The target, thioredoxin: MPILQVVDSSFEAEVIKSDRIVLVDFWAHWCGPCRMIAPVVNEIANEYQNVIKVVKVDTDSNPAIAAEYGIRSIPTIMIFKNGTRVDTVIGAVPKSTLINTLDKYL

The starting binder, an antibody Fv: VH: EVQLVQSGAEVKKPGASVKVSCKASGYTFTTDFMHWVRQAPGQGLEWIGGILPLDGITFYRRKFQGRVTMTADTSTSTVYMELSSLRSEDTAVYYCARETLESLGAFSYWGQGTLVTVSS VL: DVQVTQSPSSLSASVGDRVTITCRSSQSLLDSLPKNALSWYLHKPGKAPQLLIYEISKRASGVPDRFSGSGSGTDFTLTISSLQPEDFATYYCQQFYRGTLTFGQGTKVEIK

Here is the predicted structure of the unmutated complex.
């Protein structure tokens, strides 16, 4: 299923001002582990589609957002609630880890 | 075995659009980038762009930005490339090509090519 | 924009000859991601291109030992150690640099 690509100019509208919890996937084309976790993120987007918003940010194309949130390695998953980052998961983790993390804020 | 099978040749007039398909089989379709590369008569290979079918993320060479759209249908394992506002210089053989995780930035599997002819 | 230039544009050689094709990039690959993203392809009229070499020097599956790649930074070489009749083709180098994939202009190899 297509996932919204968010850029430096749209991050505030799509993530900060969202009335749903937002799961943000920071990635890059060259990142093998990012491509390995992508199916898991897509499954979560489908399963939670009426509860959360899932977006992707390409760190190569969007350096301002990457710098603002201190992205030092990828993949990095961040969870936003009411415009505030409430959690961060670093690396290619199992689906259960992402689900357990996400469920804390639902 | 990996196979990429493209749609047949097209003849178009200037100003029209063309949509070429590439049906994939023999691998996990969604997790590898699918790219499009063309070769105009007497010219070299030219990269157009690519798509990750899983989530529809695209990136296009700047020359084609605004004229090209790539889409994927995961239910049929098919990628589409649509090129609009066709000109005579868009006459070329168009190839789809798969980029695997093993060889990032390289195209290890190619479709058979689709000739698109733009003439008045 | 990255510029990728091949040399020579064409050559003629006999079966058994050693053939060397060079590829020069306007941008160094030394610190690029993905690392060493320089590839070589063989292309015959009416056929799809065939990947020969990826990551500068790694042979793709099924590619004969006579094909080898080398180089670093901005300068790269494809070598065919003993040219065979089936090696008549146009050869392309291709670089991936900062999200852009760029092909060289091609080198046509003709068998005498």
């Amino acid at each position: 299923m297509p996932i919204l690509q968010v850029v430096d100019s749209s991050f505030e509208a799509e993530v900060i001002k969202s009335d749903r919890i937002v799961l943000v996937d920071f990635w890059a084309h060259w990142c093998g582990p990012c491509r390995m976790i992508a199916p898991v993120v897509n499954e979560i987007a489908n399963e939670y589609q009426n509860v959360i918003k899932v977006v992707k940010v390409d760190t190569d194309s969007n350096p301002a957002i990457a710098a603002e949130y201190g992205i030092r390695s990828i993949p990095t998953i961040m969870i936003f609630k009411n415009g505030t980052r409430v959690d961060t998961v670093i690396g290619a983790v199992p689906k259960s880890t992402l689900i357990n993390t996400l469920d804390k804020y639902l | 075995e990996v196979q990429l099978v493209q749609s047949g040749a097209e003849v178009k007039k200037p100003g029209a659009s063309v949509k070429v398909s590439c049906k994939a089989s023999g691998y996990t379709f969604t997790t590898d980038f699918m790219h499009w590369v063309r070769q105009a008569p007497g010219q070299g290979l030219e990269w157009i762009g690519g798509i990750l079918p899983l989530d529809g993320i695209t990136f296009y060479r700047r020359k084609f930005q605004g004229r090209v759209t790539m889409t994927a249908d995961t239910s049929t394992s098919t990628v589409y490339m649509e090129l609009s506002s066709l000109r005579s210089e868009d006459t070329a053989v168009y190839y789809c090509a798969r980029e695997t995780l093993e060889s990032l930035g390289a195209f290890s599997y190619w479709g058979q090519g689709t000739l698109v002819t733009v003439s008045s | 924009d990255v510029q990728v230039t091949q040399s020579p544009s064409s050559l003629s050689a006999s079966v058994g000859d050693r053939v060397t094709i060079t590829c020069r990039s306007s941008q160094s690959l030394l610190d690029s991601l993905p690392k060493n993203a320089l590839s070589w392809y063989l292309h015959k009229p009416g056929k799809a291109p065939q990947l020969l070499i990826y990551e500068i020097s790694k042979r793709a599956s099924g590619v004969p030992d006579r094909f080898s790649g080398s180089g670093s930074g901005t300068d790269f070489t494809l070598t065919i150690s003993s040219l065979q009749p089936e090696d008549f083709a146009t050869y392309y180098c291709q670089q991936f640099y900062r999200g852009t994939l760029t092909f060289g202009q091609g080198t046509k190899v003709e068998i005498k």

The site spans helical residues (R35, A38, P39, N42), strand residues (W27, K56) and loop residues (M1, I3, Q5, H29, W30). Target residues have no prefix, while H: and L: mark the binder's heavy and light chains, each numbered sequentially. All structures and binding outcomes here come from computation rather than measurement.

## H:L54V

In CDR-H2, H:L54 rests against A38, P39 and N42, with backbone hydrogen bonds to M1 and N42. How does H:L54V alter the interaction?

The predicted interaction is enhanced, and this mutant becomes the best design so far. Valine keeps only the A38 and P39 contacts, while R35 trades a salt bridge with H:D32 for a backbone hydrogen bond with H:T31. A compact side chain may sit more comfortably against this helix.

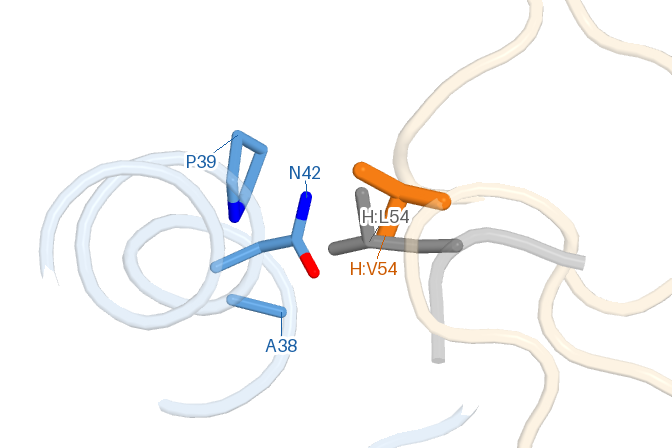
H:L54V, with the old side chain in gray, the new in orange, and target residues A38, P39 and N42 in blue. Throughout, dashed lines are the polar contacts of just the one model drawn; the text follows the consensus of the predictions, so the two can differ.

## H:L101G/L:R98G

H:L101 in CDR-H3 lies against G32 and R35, and L:R98 in CDR-L3 grazes D60. Would H:L101G/L:R98G outcompete the best design so far?

No, it is predicted to lose. H:G101 only brushes R35, L:G98 makes no lasting contact, and H:T31 meets P39 but loses its bond to R35. Lost leucine packing is a plausible cause, though neither substitution is tested alone.

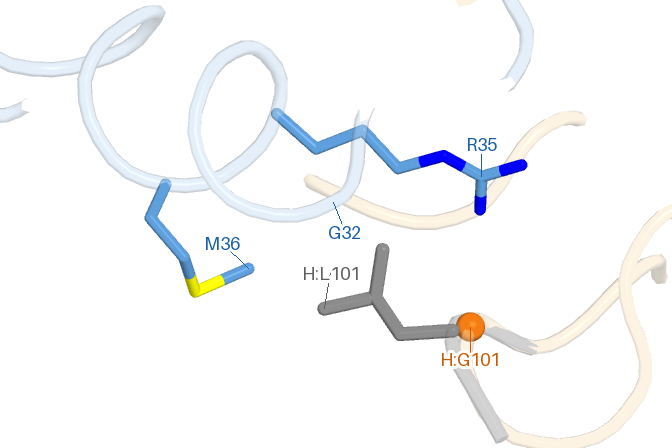
H:L101G beside G32, R35 and M36.

## H:F33Y

H:F33 in CDR-H1 nestles against W27, H29 and R35. Should H:F33Y raise or lower binding?

Neither: predicted binding is about the same, so phenylalanine stays. Tyrosine hydrogen-bonds to H29, but both it and H:F59 lose touch with W27. The polar gain may simply offset the lost packing.

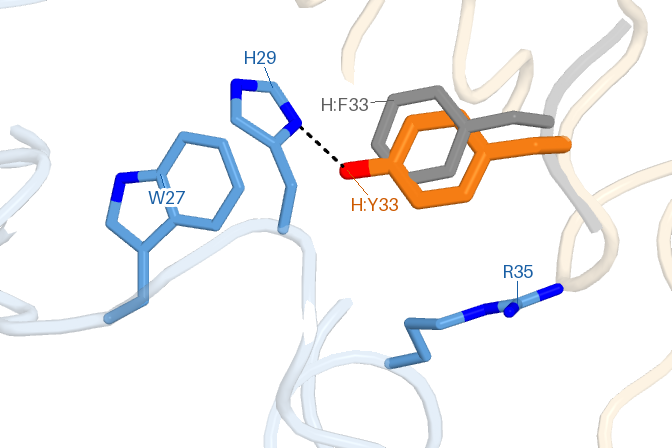
H:F33Y with W27, H29 and R35.

## L:L33Y

L:L33 in CDR-L1 leans on W30. What does L:L33Y do to the interaction?

It leaves the modelled interaction essentially unaltered and is not kept. Tyrosine also leans on W30, while H:F59 slips off W27. An aromatic ring seems to offer little here that leucine does not.

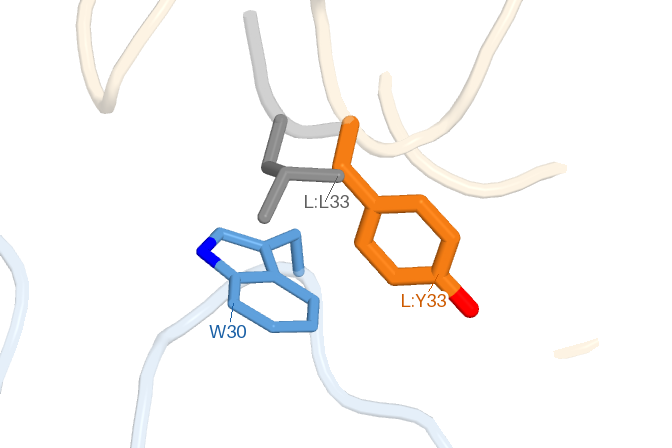
L:L33Y next to W30.

## H:I57A

H:I57 in CDR-H2 contacts Q5, W27 and K56. Would the H:I57A mutant win a competition with the best design so far?

Yes, it is expected to, and it is carried forward. Alanine touches only W27, which H:F59 leaves, but H:D55 now packs against K56 and H:T58 hydrogen-bonds to Q5. Removing bulk may let the neighbouring residues settle closer.

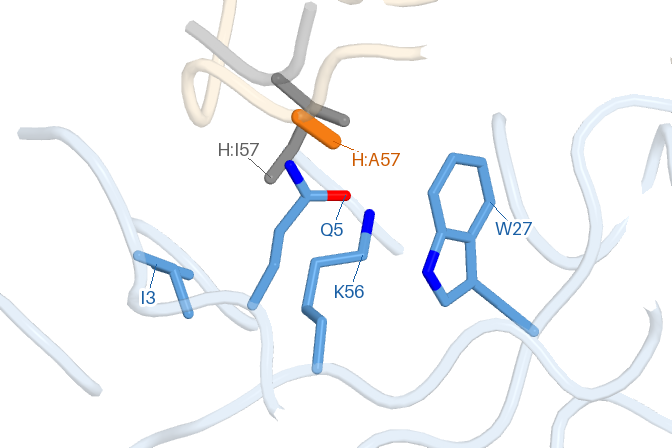
H:I57A among I3, Q5, W27 and K56.

## H:D55E

H:D55 in CDR-H2 lies against I3 and K56, bonding backbone to backbone with the first and forming a salt bridge with the second. Would H:D55E strengthen or weaken binding?

It greatly weakens predicted binding and is dropped. The mutant cannot be placed reliably on the target, so its contacts are unknown. Since the charge is conserved, glutamate's extra length is the likely problem.

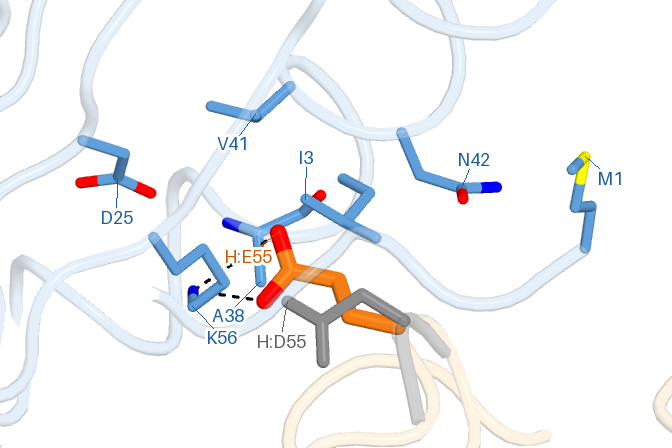
H:D55E with nearby residues including M1, I3, N42 and K56.

## H:F29L

H:F29 in CDR-H1 has no consistent contact with the target. How does H:F29L affect the interaction?

The computed interaction hardly changes, and phenylalanine remains. Leucine makes no lasting contact either, which probably explains the tolerance, although the bond from H:T58 to Q5 disappears.

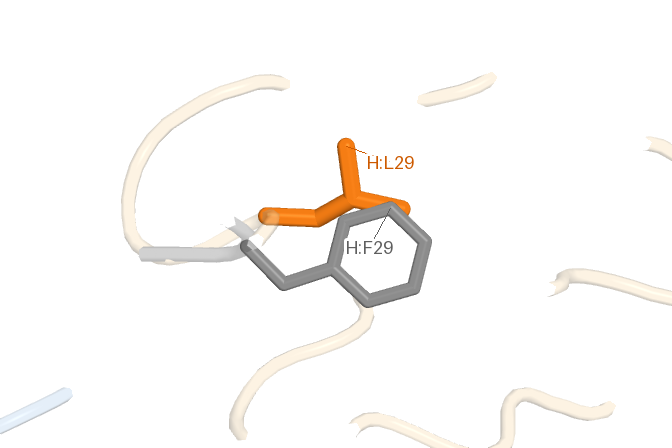
H:F29L, with no target residue near enough to draw.

## H:L52F/L:G99S

H:L52 in CDR-H2 only skims A38 and K56, and L:G99 in CDR-L3 just reaches H29. Could H:L52F/L:G99S outcompete the best design so far?

Yes, the prediction favors it, and both substitutions are kept. Phenylalanine packs against W27, R35 and A38, while serine lightly touches H29 and D58. H:F59 gains packing with W27 and D58, and H:E99 with H29, though H:T58 loses its Q5 bond. The ring plausibly fills space between strand and helix, but its share of the gain cannot be separated from serine's.

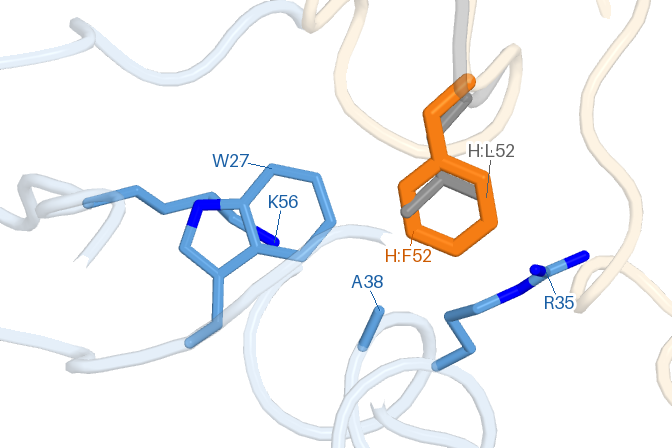
H:L52F among W27, R35, A38 and K56.

## H:F52P

H:F52 now sits against W27, R35 and A38. Is H:F52P expected to raise or lower binding?

Lower it, and by a wide predicted margin, so phenylalanine stays. Proline has no stable contact, H:F59 leaves W27 and D58, and H:E99 loses its hydrogen bond to H29. New contacts elsewhere apparently cannot replace the ring, and proline may also distort the loop.

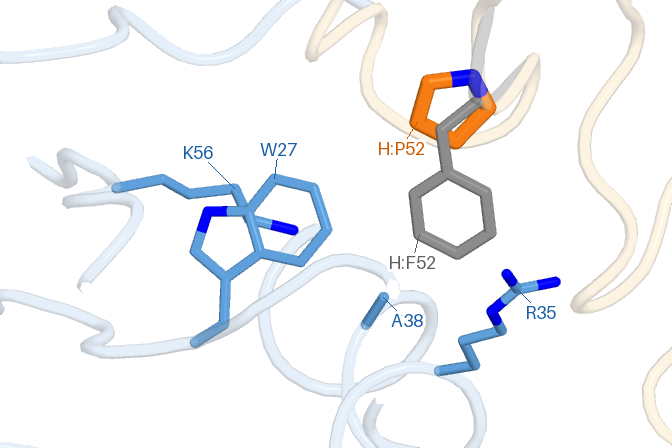
H:F52P with W27, R35, A38 and K56.

## L:F96N

L:F96 in CDR-L3 presses against H29 and W30. How does L:F96N change the interaction?

The predicted interaction is diminished, and the mutant is set aside. Asparagine merely grazes H29, which gains a backbone hydrogen bond with L:R98 but loses its contacts with H:E99. These two target rings seem to prefer a broad nonpolar partner to a small amide.

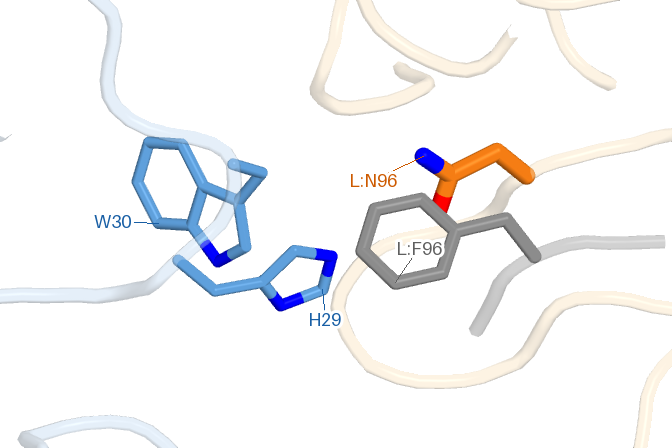
L:F96N beside H29 and W30.

## H:L101S/L:R98D

H:L101 now covers G32, R35 and M36, while L:R98 still brushes D60. Would H:L101S/L:R98D beat the best design so far?

No, it is predicted to lose heavily. Serine scarcely reaches R35, aspartate holds no contact, and H:E99 loses its backbone hydrogen bond to R35. Lost nonpolar packing and a negative charge near D60 could both contribute.

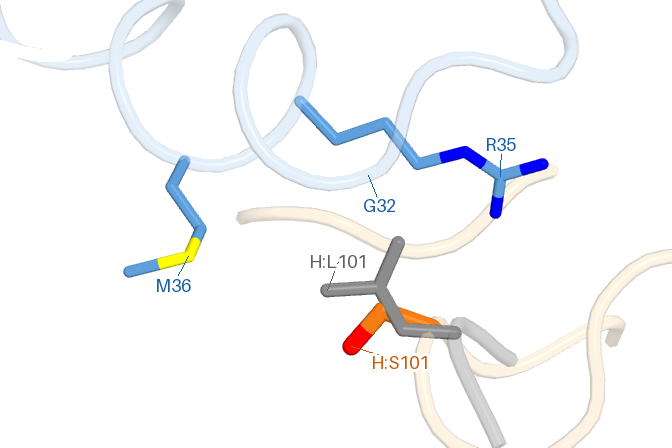
H:L101S near G32, R35 and M36.

## L:P34A

L:P34 in CDR-L1 rests on W30. Which way should L:P34A move binding?

Predicted binding falls sharply, so proline is retained. Alanine still meets W30. H:V54 loses a backbone hydrogen bond to N42 and H:L101 leaves M36, while new bonds form to Q5 and D58. These exchanges do not readily explain so large a drop; perhaps proline's rigidity holds the loop in shape.

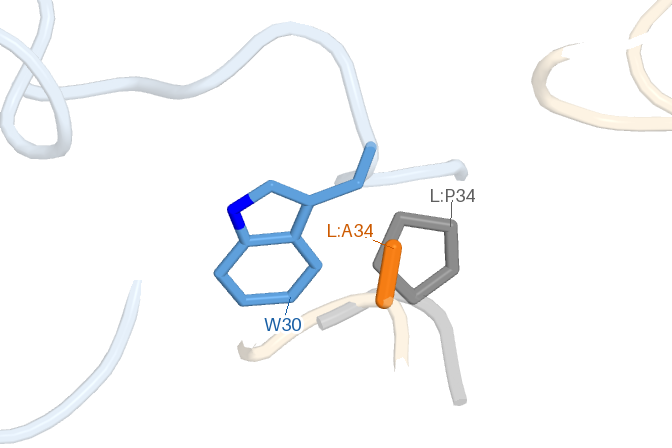
L:P34A next to W30.

## H:V54W/H:A57R

In CDR-H2, H:V54 touches A38 and P39 and has a backbone hydrogen bond to N42, while H:A57 touches Q5 and W27. What happens to the interaction with H:V54W/H:A57R?

The modelled interaction is greatly diminished, and neither substitution is kept. No dependable bound arrangement emerges. Crowding is a reasonable guess, since both positions have benefited from smaller residues, but either substitution could be responsible.

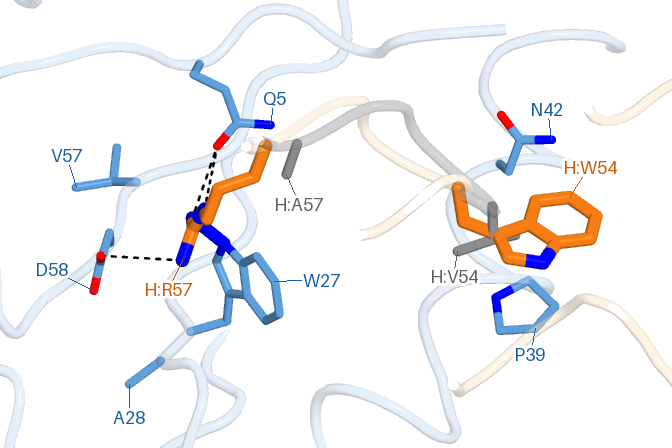
H:V54W/H:A57R with surrounding residues including Q5, W27, P39 and N42.

## H:F33Y/H:V54L

H:F33 contacts W27, H29 and R35, and H:V54 meets the helix at A38, P39 and N42. Would H:F33Y/H:V54L outcompete the best design so far?

No, it is expected to lose. Leucine packs against those same helical residues, but tyrosine and H:F52 both lose W27, and H:T31 lets go of R35. The earlier single substitutions point toward leucine as the cause, although they come from different backgrounds.

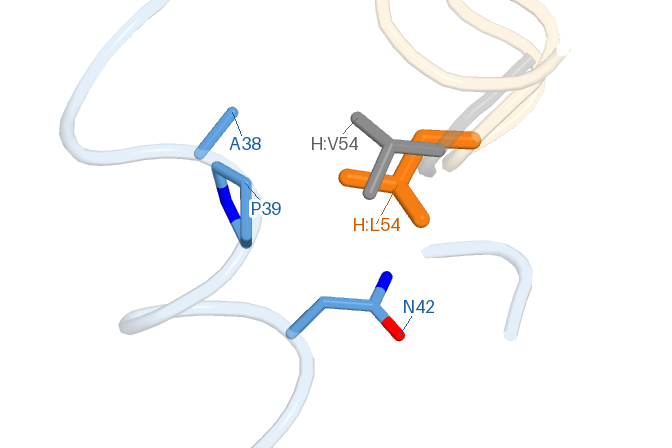
H:V54L beside A38, P39 and N42.

## H:F52D

The ring of H:F52 bridges W27, R35 and A38. Would H:F52D raise or lower binding?

It lowers predicted binding steeply and is discarded. Aspartate only skims A38 and K56, H:F59 leaves D58, and H:L101 leaves M36. Despite the positive charges nearby, this spot appears to need nonpolar bulk.

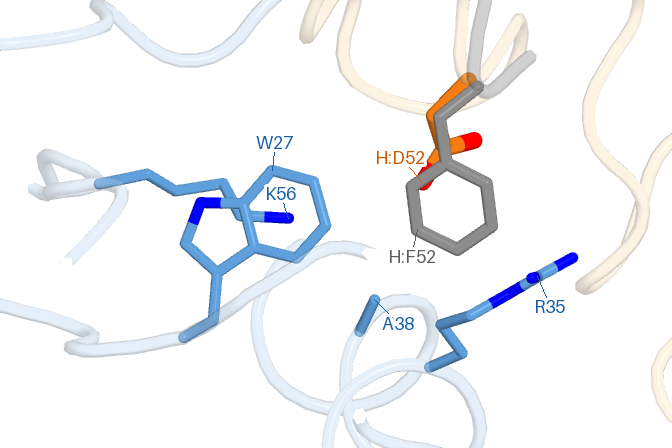
H:F52D among W27, R35, A38 and K56.

## L:P34N

L:P34 holds its ring against W30. How does L:P34N alter the interaction?

The computed interaction is diminished, and proline stays. Asparagine keeps the W30 contact and H:T58 gains a backbone hydrogen bond to Q5, so the contacts do not explain the loss. As with alanine, a looser loop may be the cause.

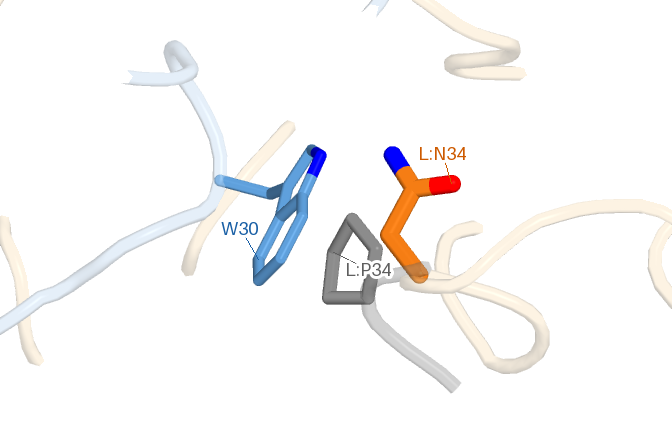
L:P34N beside W30.

## What this target wants

The best design overall carries H:L52F/H:L54V/H:I57A/L:G99S and is predicted to bind far better than the start: VH: EVQLVQSGAEVKKPGASVKVSCKASGYTFTTDFMHWVRQAPGQGLEWIGGIFPVDGATFYRRKFQGRVTMTADTSTSTVYMELSSLRSEDTAVYYCARETLESLGAFSYWGQGTLVTVSS VL: DVQVTQSPSSLSASVGDRVTITCRSSQSLLDSLPKNALSWYLHKPGKAPQLLIYEISKRASGVPDRFSGSGSGTDFTLTISSLQPEDFATYYCQQFYRSTLTFGQGTKVEIK

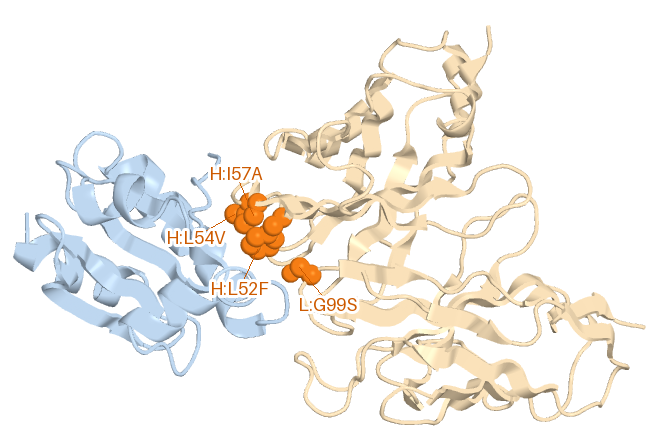
The final complex, with the target in pale blue, the binder in pale orange and the substituted side chains as orange spheres.

In CDR-H2, the predictions favor an aromatic ring at H:52 against W27, R35 and A38, compact valine at H:54, small alanine at H:57, and aspartate at H:55 to pair with K56. Around H29, W30 and R35, they favor keeping aromatic L:F96, rigid L:P34 and, on the evidence of paired substitutions, nonpolar H:L101. H:F33 and the salt bridge from H:E99 to R35 also support the modelled interface, though H:E99 is never varied.

Tyrosine at H:33 or L:33 brings no predicted gain. The predictions argue against lengthening H:D55, putting proline or aspartate at H:52, replacing L:P34, trading nonpolar packing for small polar side chains, and enlarging H:54 and H:57 together.